Minibinder mutants against methylmalonyl-CoA epimerase

The target is a bacterial methylmalonyl-CoA epimerase.

Target sequence: MLPDKDCILDHVAIAVSDLEKSIKIYEDLGLTFAAEREVVESQAVTTAFAAIDENAHIELLCPYGEDGPIHKYIAKKGEGIHHLCFKVPDVEKKAKELRDKGYVLLYDKASMGAGNCLVNFIHPKSTGGVLIEISQKL

Starting binder sequence: NERLRRRLERRLRQLERDFQEVFDAFEEMFEEEAAKGGDELSPEAEDEFLAFLARFLIFFHQLRFVQRQLAAL

Co-folded model of the target and the binder:
């Protein structure tokens, strides 16, 4: 029997060095990016977004300038998948279940994330090096 | 809306200041590890790098949420 269907993919975030080139790659694959971009000026990042299906999307994270967290990520790890995010019905309940099983969560309490979501993260040390976000849509 | 806009702008600046401290601390650690030479981070430094990325995402979600609220005004 498969586990509870309450855990579904929300997005895959991908760190890229050339936003328009990367958009073309996924458009050639068959995805359509939203026309708007979101610029997070203080972190020197431009983001682009494409729906995969009714639930999940691709989010491209492209740094500009010579500094910032995504620039540092690419310098260390290269371009590629930055993190995975899964939707769950109740982040605090899921976080408690994970802690009881030995996983490390970054926040004691869920934080407000992008859009009207509460989020927490599973420390990559607990997952074999994969940064995993869990989110609850409000 | 002018009162809400000013409150959101103050929140944005506070988030940015708080995260700048986190980023500066990480950058110092990263530079110290690179100064040791070699091509790879130690296991401890790799763990710290990954933990920093998670902390960045927490801040990033919060910041983008505030930015989106400001854009809607």

All structures and effects on binding here are computed predictions, untested by experiment.

1. Problem: F65H replaces binder Phe65, which rests on target Ala114 and Gly115 from helix 2. Would it be a predicted step backward? Solution: No, more like standing still. Histidine keeps both contacts, suggesting this loop does not require phenylalanine. The start remains the working design.

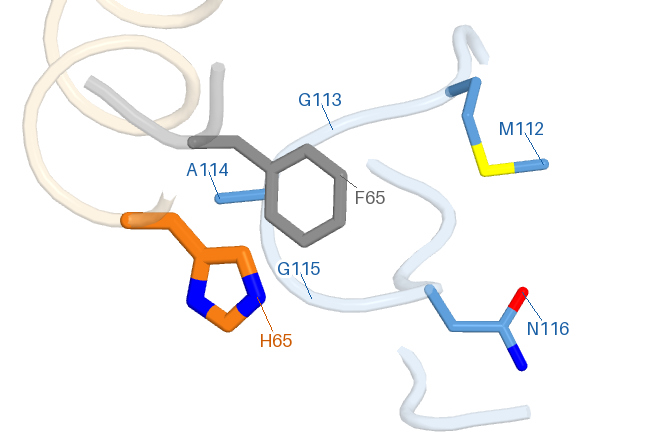
F65H beside target Ala114 and Gly115, with the old side chain gray, the new one orange and target residues blue. Only one of the repeated predictions is pictured each time, with dashes for its possible hydrogen bonds; the discussion ignores those that don't recur across predictions.

2. Problem: F19Y adds a hydroxyl to binder Phe19 in helix 1, which touches target Gln43 and Pro69. Is this a predicted improvement or regression? Solution: Neither; it performs on par and is not kept. Tyrosine has the same partners, so the shared ring probably does the work.

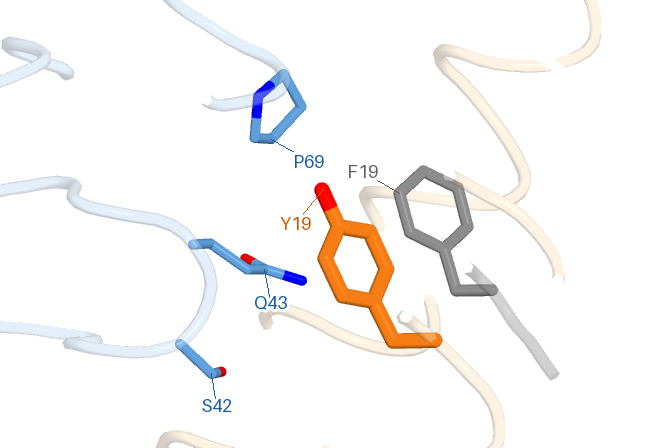
F19Y near target Ser42, Gln43 and Pro69.

3. Problem: L57I reshapes binder Leu57 in helix 2, which lies against target His82, His83 and Phe121. In which direction does it push predicted binding? Solution: Sharply upward, and L57I enters the working design. Its partners are unchanged, but binder Leu50 gains target Leu106 and Leu131, and binder Leu53 also reaches Leu131. Branching nearer the backbone may help the helix settle.

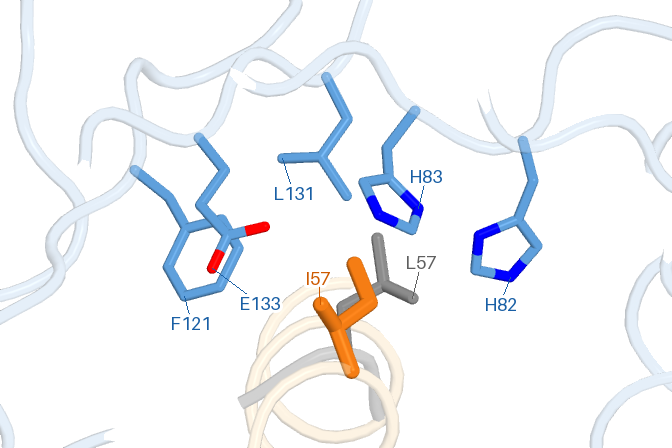
L57I near target His82, His83, Phe121 and Leu131.

4. Problem: A54E puts an acid in place of binder Ala54, which touches target Phe121. Where is this mutant predicted to land relative to the working design? Solution: Below it, so alanine stays. Glutamate adds contact with target Leu106 and a hydrogen bond to Tyr107, but holding a charge among hydrophobic groups probably costs more than these repay.

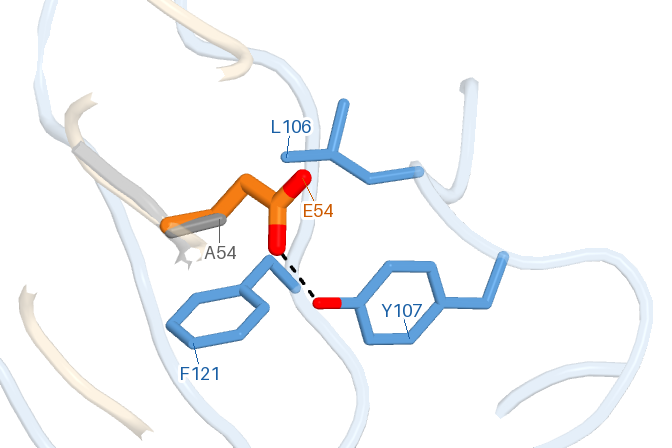
A54E near target Leu106, Tyr107 and Phe121.

5. Problem: E16F, F19I and R55L come together. Binder Glu16 hydrogen-bonds to target Ser42, Phe19 meets target Gln43 and Pro69, and Arg55 grazes target Tyr107. Is predicted binding preserved? Solution: No, it is greatly reduced, and the mutant is dropped. No reliable bound arrangement emerges. Losing the hydrogen bond and ring packing may matter, but no mutation can be singled out.

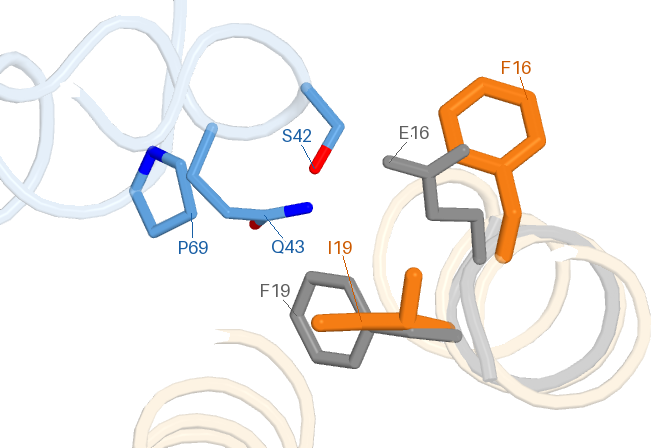
F19I and E16F near target Ser42, Gln43 and Pro69.

6. Problem: Binder Glu16 hydrogen-bonds to target Ser42, and His61 to target Glu59. Binder Arg64 forms salt bridges with target Glu38 and Glu59 and touches target Val40 and Phe49. Are E16H, H61M and R64Y expected to make the binder stickier? Solution: No, far less sticky, so they are discarded. The binder's placement becomes uncertain; removing partners for the target's acidic patch is a plausible cause.

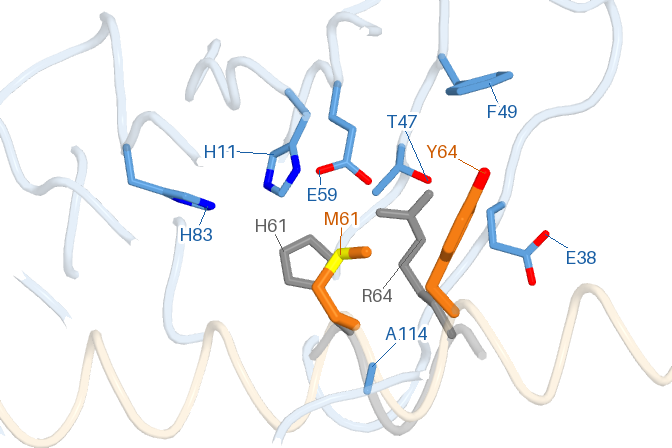
R64Y and H61M near target Glu38, Phe49 and Glu59.

7. Problem: Binder Phe49 lies against target Tyr73, Lys76 and Lys77, Arg55 brushes target Tyr107, and Arg68 forms a salt bridge with target Glu38. Would F49I, R55Q and R68P be a predicted step backward? Solution: Yes, a large one, and none is kept. The complex cannot be modelled confidently. A lost ring, a lost charge pair and proline's disruption of helices could each contribute.

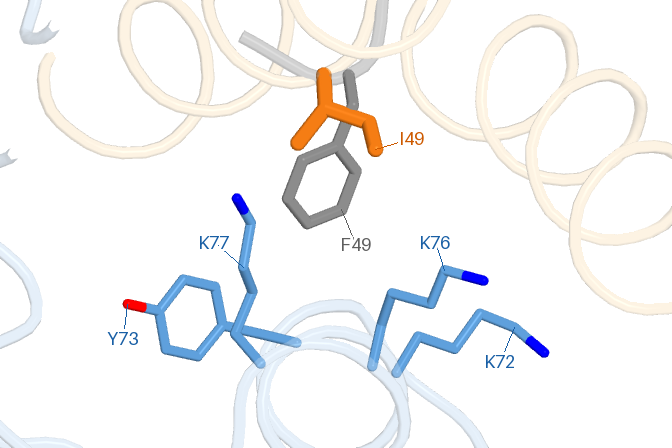
F49I near target Tyr73, Lys76 and Lys77.

8. Problem: Binder Phe23 covers target Gly68, Pro69 and Lys72, Leu53 meets target Tyr73 and Leu131, and Arg55 skims target Tyr107. Is combining F23M, L53S and R55E a predicted improvement or regression? Solution: A large regression, which is set aside. Ser53 hydrogen-bonds to target His82 and Glu55 to Tyr107, but the leucine's packing disappears and Met23 misses Gly68. The new bonds may not offset the lost packing.

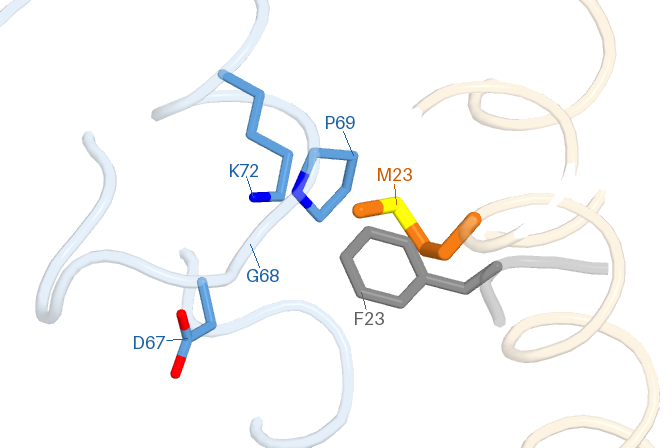
F23M near target Gly68, Pro69 and Lys72.

9. Problem: Binder Leu50 touches target Leu106, His123, Pro124 and Leu131; Ile57 meets target His82, His83 and Phe121; Phe65 rests on target Gly115. In which direction do L50W, I57T and F65H push predicted binding? Solution: Nowhere much, so the working design stands. Trp50 trades Leu106 for target Lys77, Thr57 loses His82, and His65 keeps Gly115. Gains and losses may cancel.

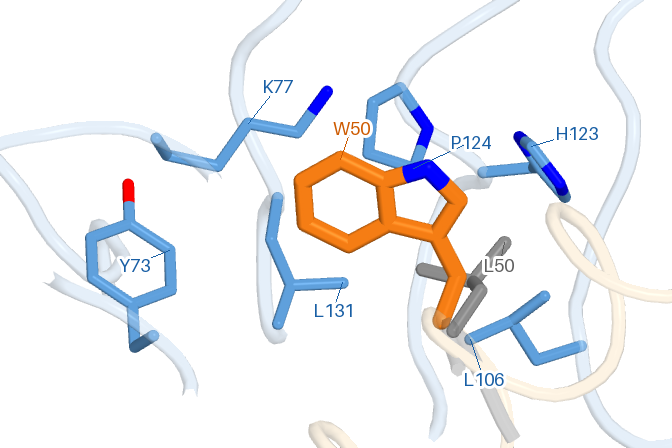
L50W near target Lys77, Leu106, His123, Pro124 and Leu131.

10. Problem: Leu41 in the binder's loop touches target Lys76, while binder Leu63 meets target Val40 and Phe65 meets target Gly115. Where is the L41Y, L63Y and F65Q mutant predicted to land? Solution: On par with the working design, which stays. The tyrosines keep the leucines' partners, and Gln65 touches target Ala114 and hydrogen-bonds to the Gly115 backbone. These positions seem tolerant.

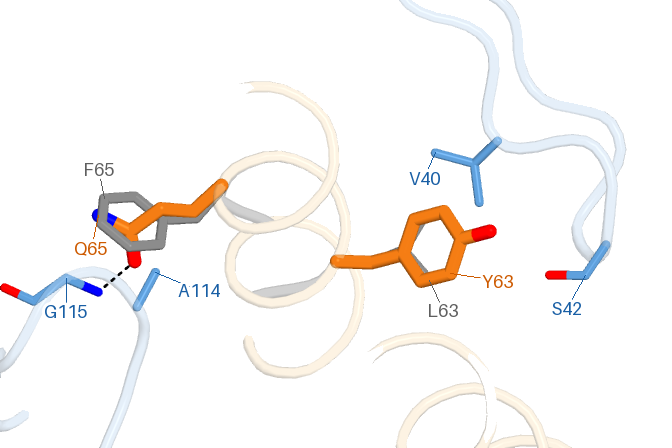
F65Q and L63Y near target Val40, Ala114 and Gly115.

11. Problem: F60N swaps binder Phe60, set against target Val40, Val45, Thr47 and Leu61, for a small amide. Is predicted binding preserved? Solution: Preserved and improved, so F60N is carried forward. Asn60 gives up that packing and hydrogen-bonds to target Gln43, while binder Phe56 reaches target His82 and Arg64 reaches target Thr47. Less bulk may let these neighbors fit better.

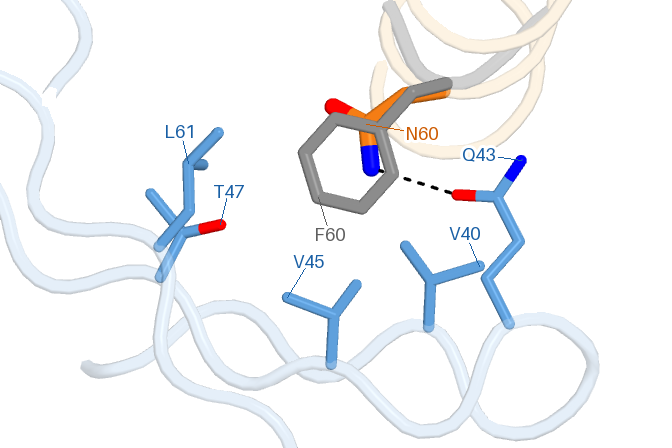
F60N near target Val40, Gln43, Val45 and Thr47.

12. Problem: D39I removes the charge of Asp39, a binder loop residue in faint contact with target Lys76. Is it expected to make the binder stickier? Solution: No, about equally sticky, and aspartate stays. Isoleucine also just grazes the lysine, probably too lightly to matter.

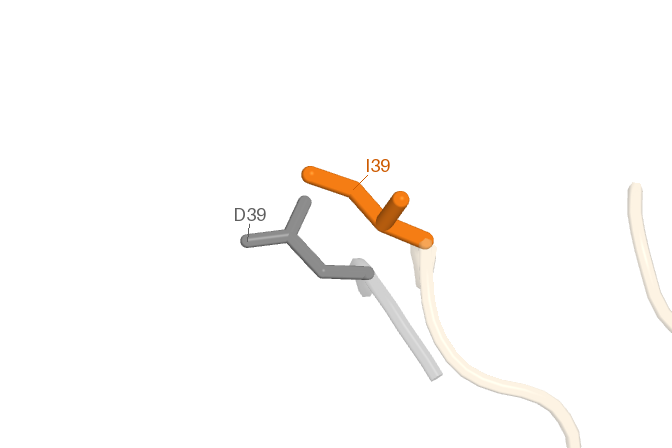
D39I, with no target residue close enough to be drawn.

13. Problem: Binder Glu16 touches target Ser42, which Gln20 only brushes, and binder Ile57 sits against target His82, His83 and Phe121. Would E16Y, Q20L and I57Y be a step backward? Solution: Yes, predicted binding worsens greatly, and the mutant is dropped. There is no trustworthy bound structure to inspect. Tyrosine may be too bulky at position 57, though its effect is not isolated.

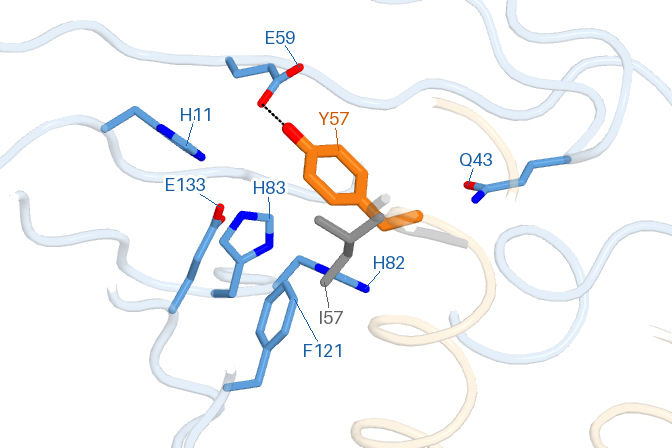
I57Y near target His82, His83 and Phe121.

14. Problem: Binder Phe23 rests on target Gly68 and Pro69, Glu40 skims target Lys76, and Leu53 meets target Tyr73 and Leu131. Are F23R, E40D and L53Y a predicted improvement or regression? Solution: Neither, and they are not kept. Arg23 hydrogen-bonds to target Gln43 and the Ser42 and Asp67 backbones, Tyr53 to the target's Pro69 and Tyr73 backbones, and Asp40 makes no lasting contact. Repulsion between Arg23 and target Lys72 may offset the gains.

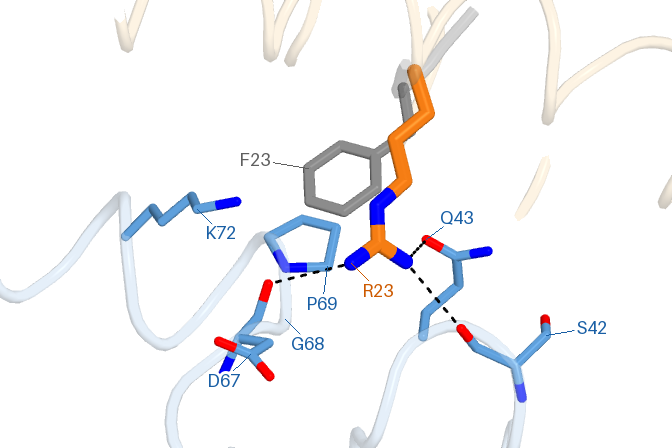
F23R near target Ser42, Gln43, Asp67 and Lys72.

15. Problem: L63V shortens binder Leu63, now touching target Val40 and Gln43. In which direction does it push predicted binding? Solution: Nowhere; it stays about level, and leucine is retained. Valine keeps Val40 but loses Gln43, which binder Phe59 picks up, perhaps in compensation.

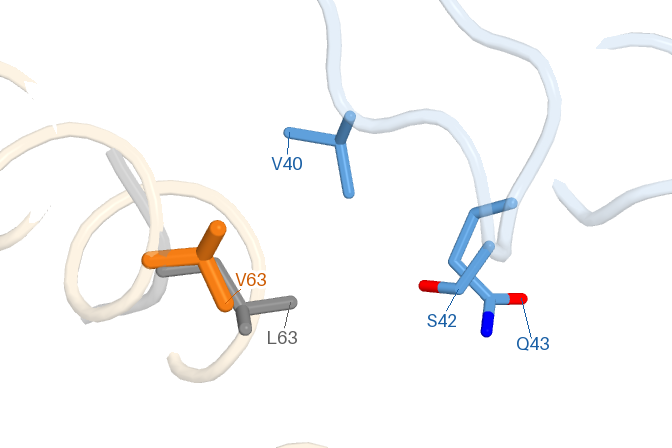
L63V near target Val40, Ser42 and Gln43.

16. Problem: I57R puts a long, charged side chain where binder Ile57 meets target His82, His83 and Phe121. Where is it predicted to land relative to the working design? Solution: Far below it, so isoleucine stays. Arginine loses His82, reaches target His11 and forms a salt bridge with target Glu133. Accommodating its bulk and charge probably outweighs that pairing.

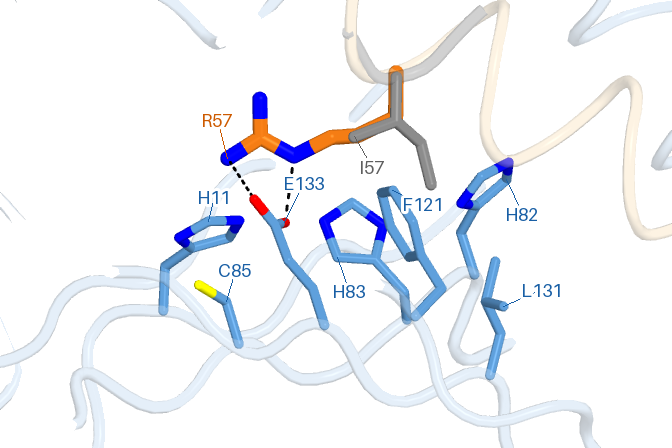
I57R near target His11, His82, His83, Phe121 and Glu133.

17. Problem: I57L returns leucine to the spot where binder Ile57 touches target His82, His83 and Phe121. Is predicted binding preserved? Solution: No, it is reduced, and isoleucine stays. Leucine has the same partners, but binder Phe56 loses target His82. As in mutant 3, side-chain shape appears to affect how neighbors fit.

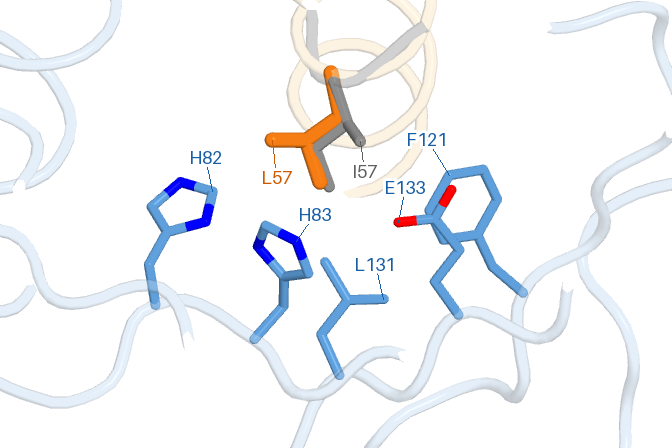
I57L near target His82, His83 and Phe121.

18. Problem: Binder Phe30 in helix 1 has no consistent target contact, Leu50 touches target His123 and Pro124, and Leu53 meets target Tyr73 and Leu131. Are F30L, L50W and L53Q expected to make the binder stickier? Solution: Yes, stickier, and all enter the working design. Leu30 reaches target Lys72, Trp50 adds target Tyr73, Lys77 and Leu131, and Gln53 keeps Tyr73 while hydrogen-bonding to target His82. Broader packing and the new bond may cooperate, but the credit belongs to the set.

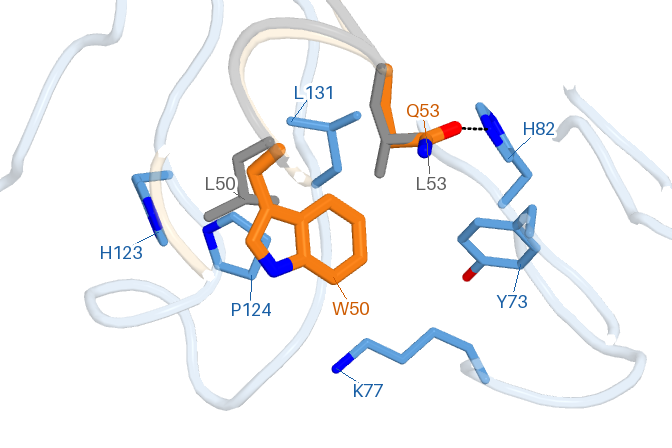
L50W and L53Q near target Tyr73, Lys77, His82 and Leu131.

The best design overall carries F30L, L50W, L53Q, L57I and F60N, and is predicted to bind far better than the start.

Final sequence: NERLRRRLERRLRQLERDFQEVFDAFEEMLEEEAAKGGDELSPEAEDEFWAFQARFIIFNHQLRFVQRQLAAL

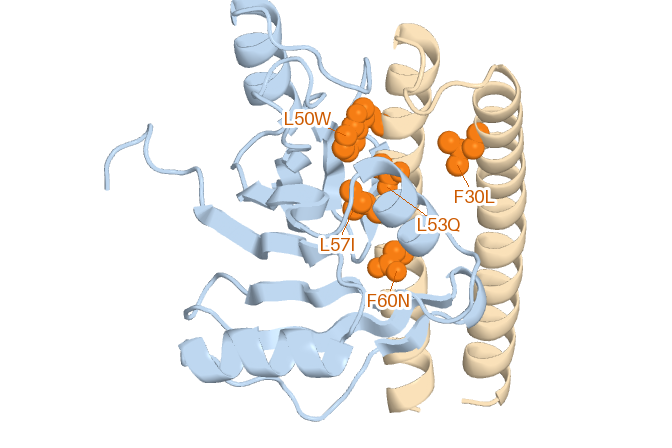
The whole final complex, with the target pale blue, the binder pale orange and side chains that differ from the start as orange spheres.

The predictions favor an interface carried mainly by binder helix 2. The clearest preference is a compact, branched isoleucine at position 57, against target His82, His83 and Phe121. Nearby, they favor alanine over glutamate at 54, and a small hydrogen-bonding asparagine over phenylalanine at 60, facing target Gln43. Binder Trp50 and Gln53, offering broad packing and a hydrogen bond, are favored as a set with Leu30.

The favored design also keeps binder rings at 19, 23, 49 and 56 along the target's Pro69 to Lys77 helix, and arginines at 64 and 68 facing the acidic patch of target Glu38 and Glu59, though support for these comes only from contacts and combined mutations. Binder positions 39, 41, 63 and 65 appear tolerant. The predictions argue against arginine or leucine at 57 and an acid at 54 and, less directly, against a large ring at 57, proline in helix 2, or giving up several established contacts at once.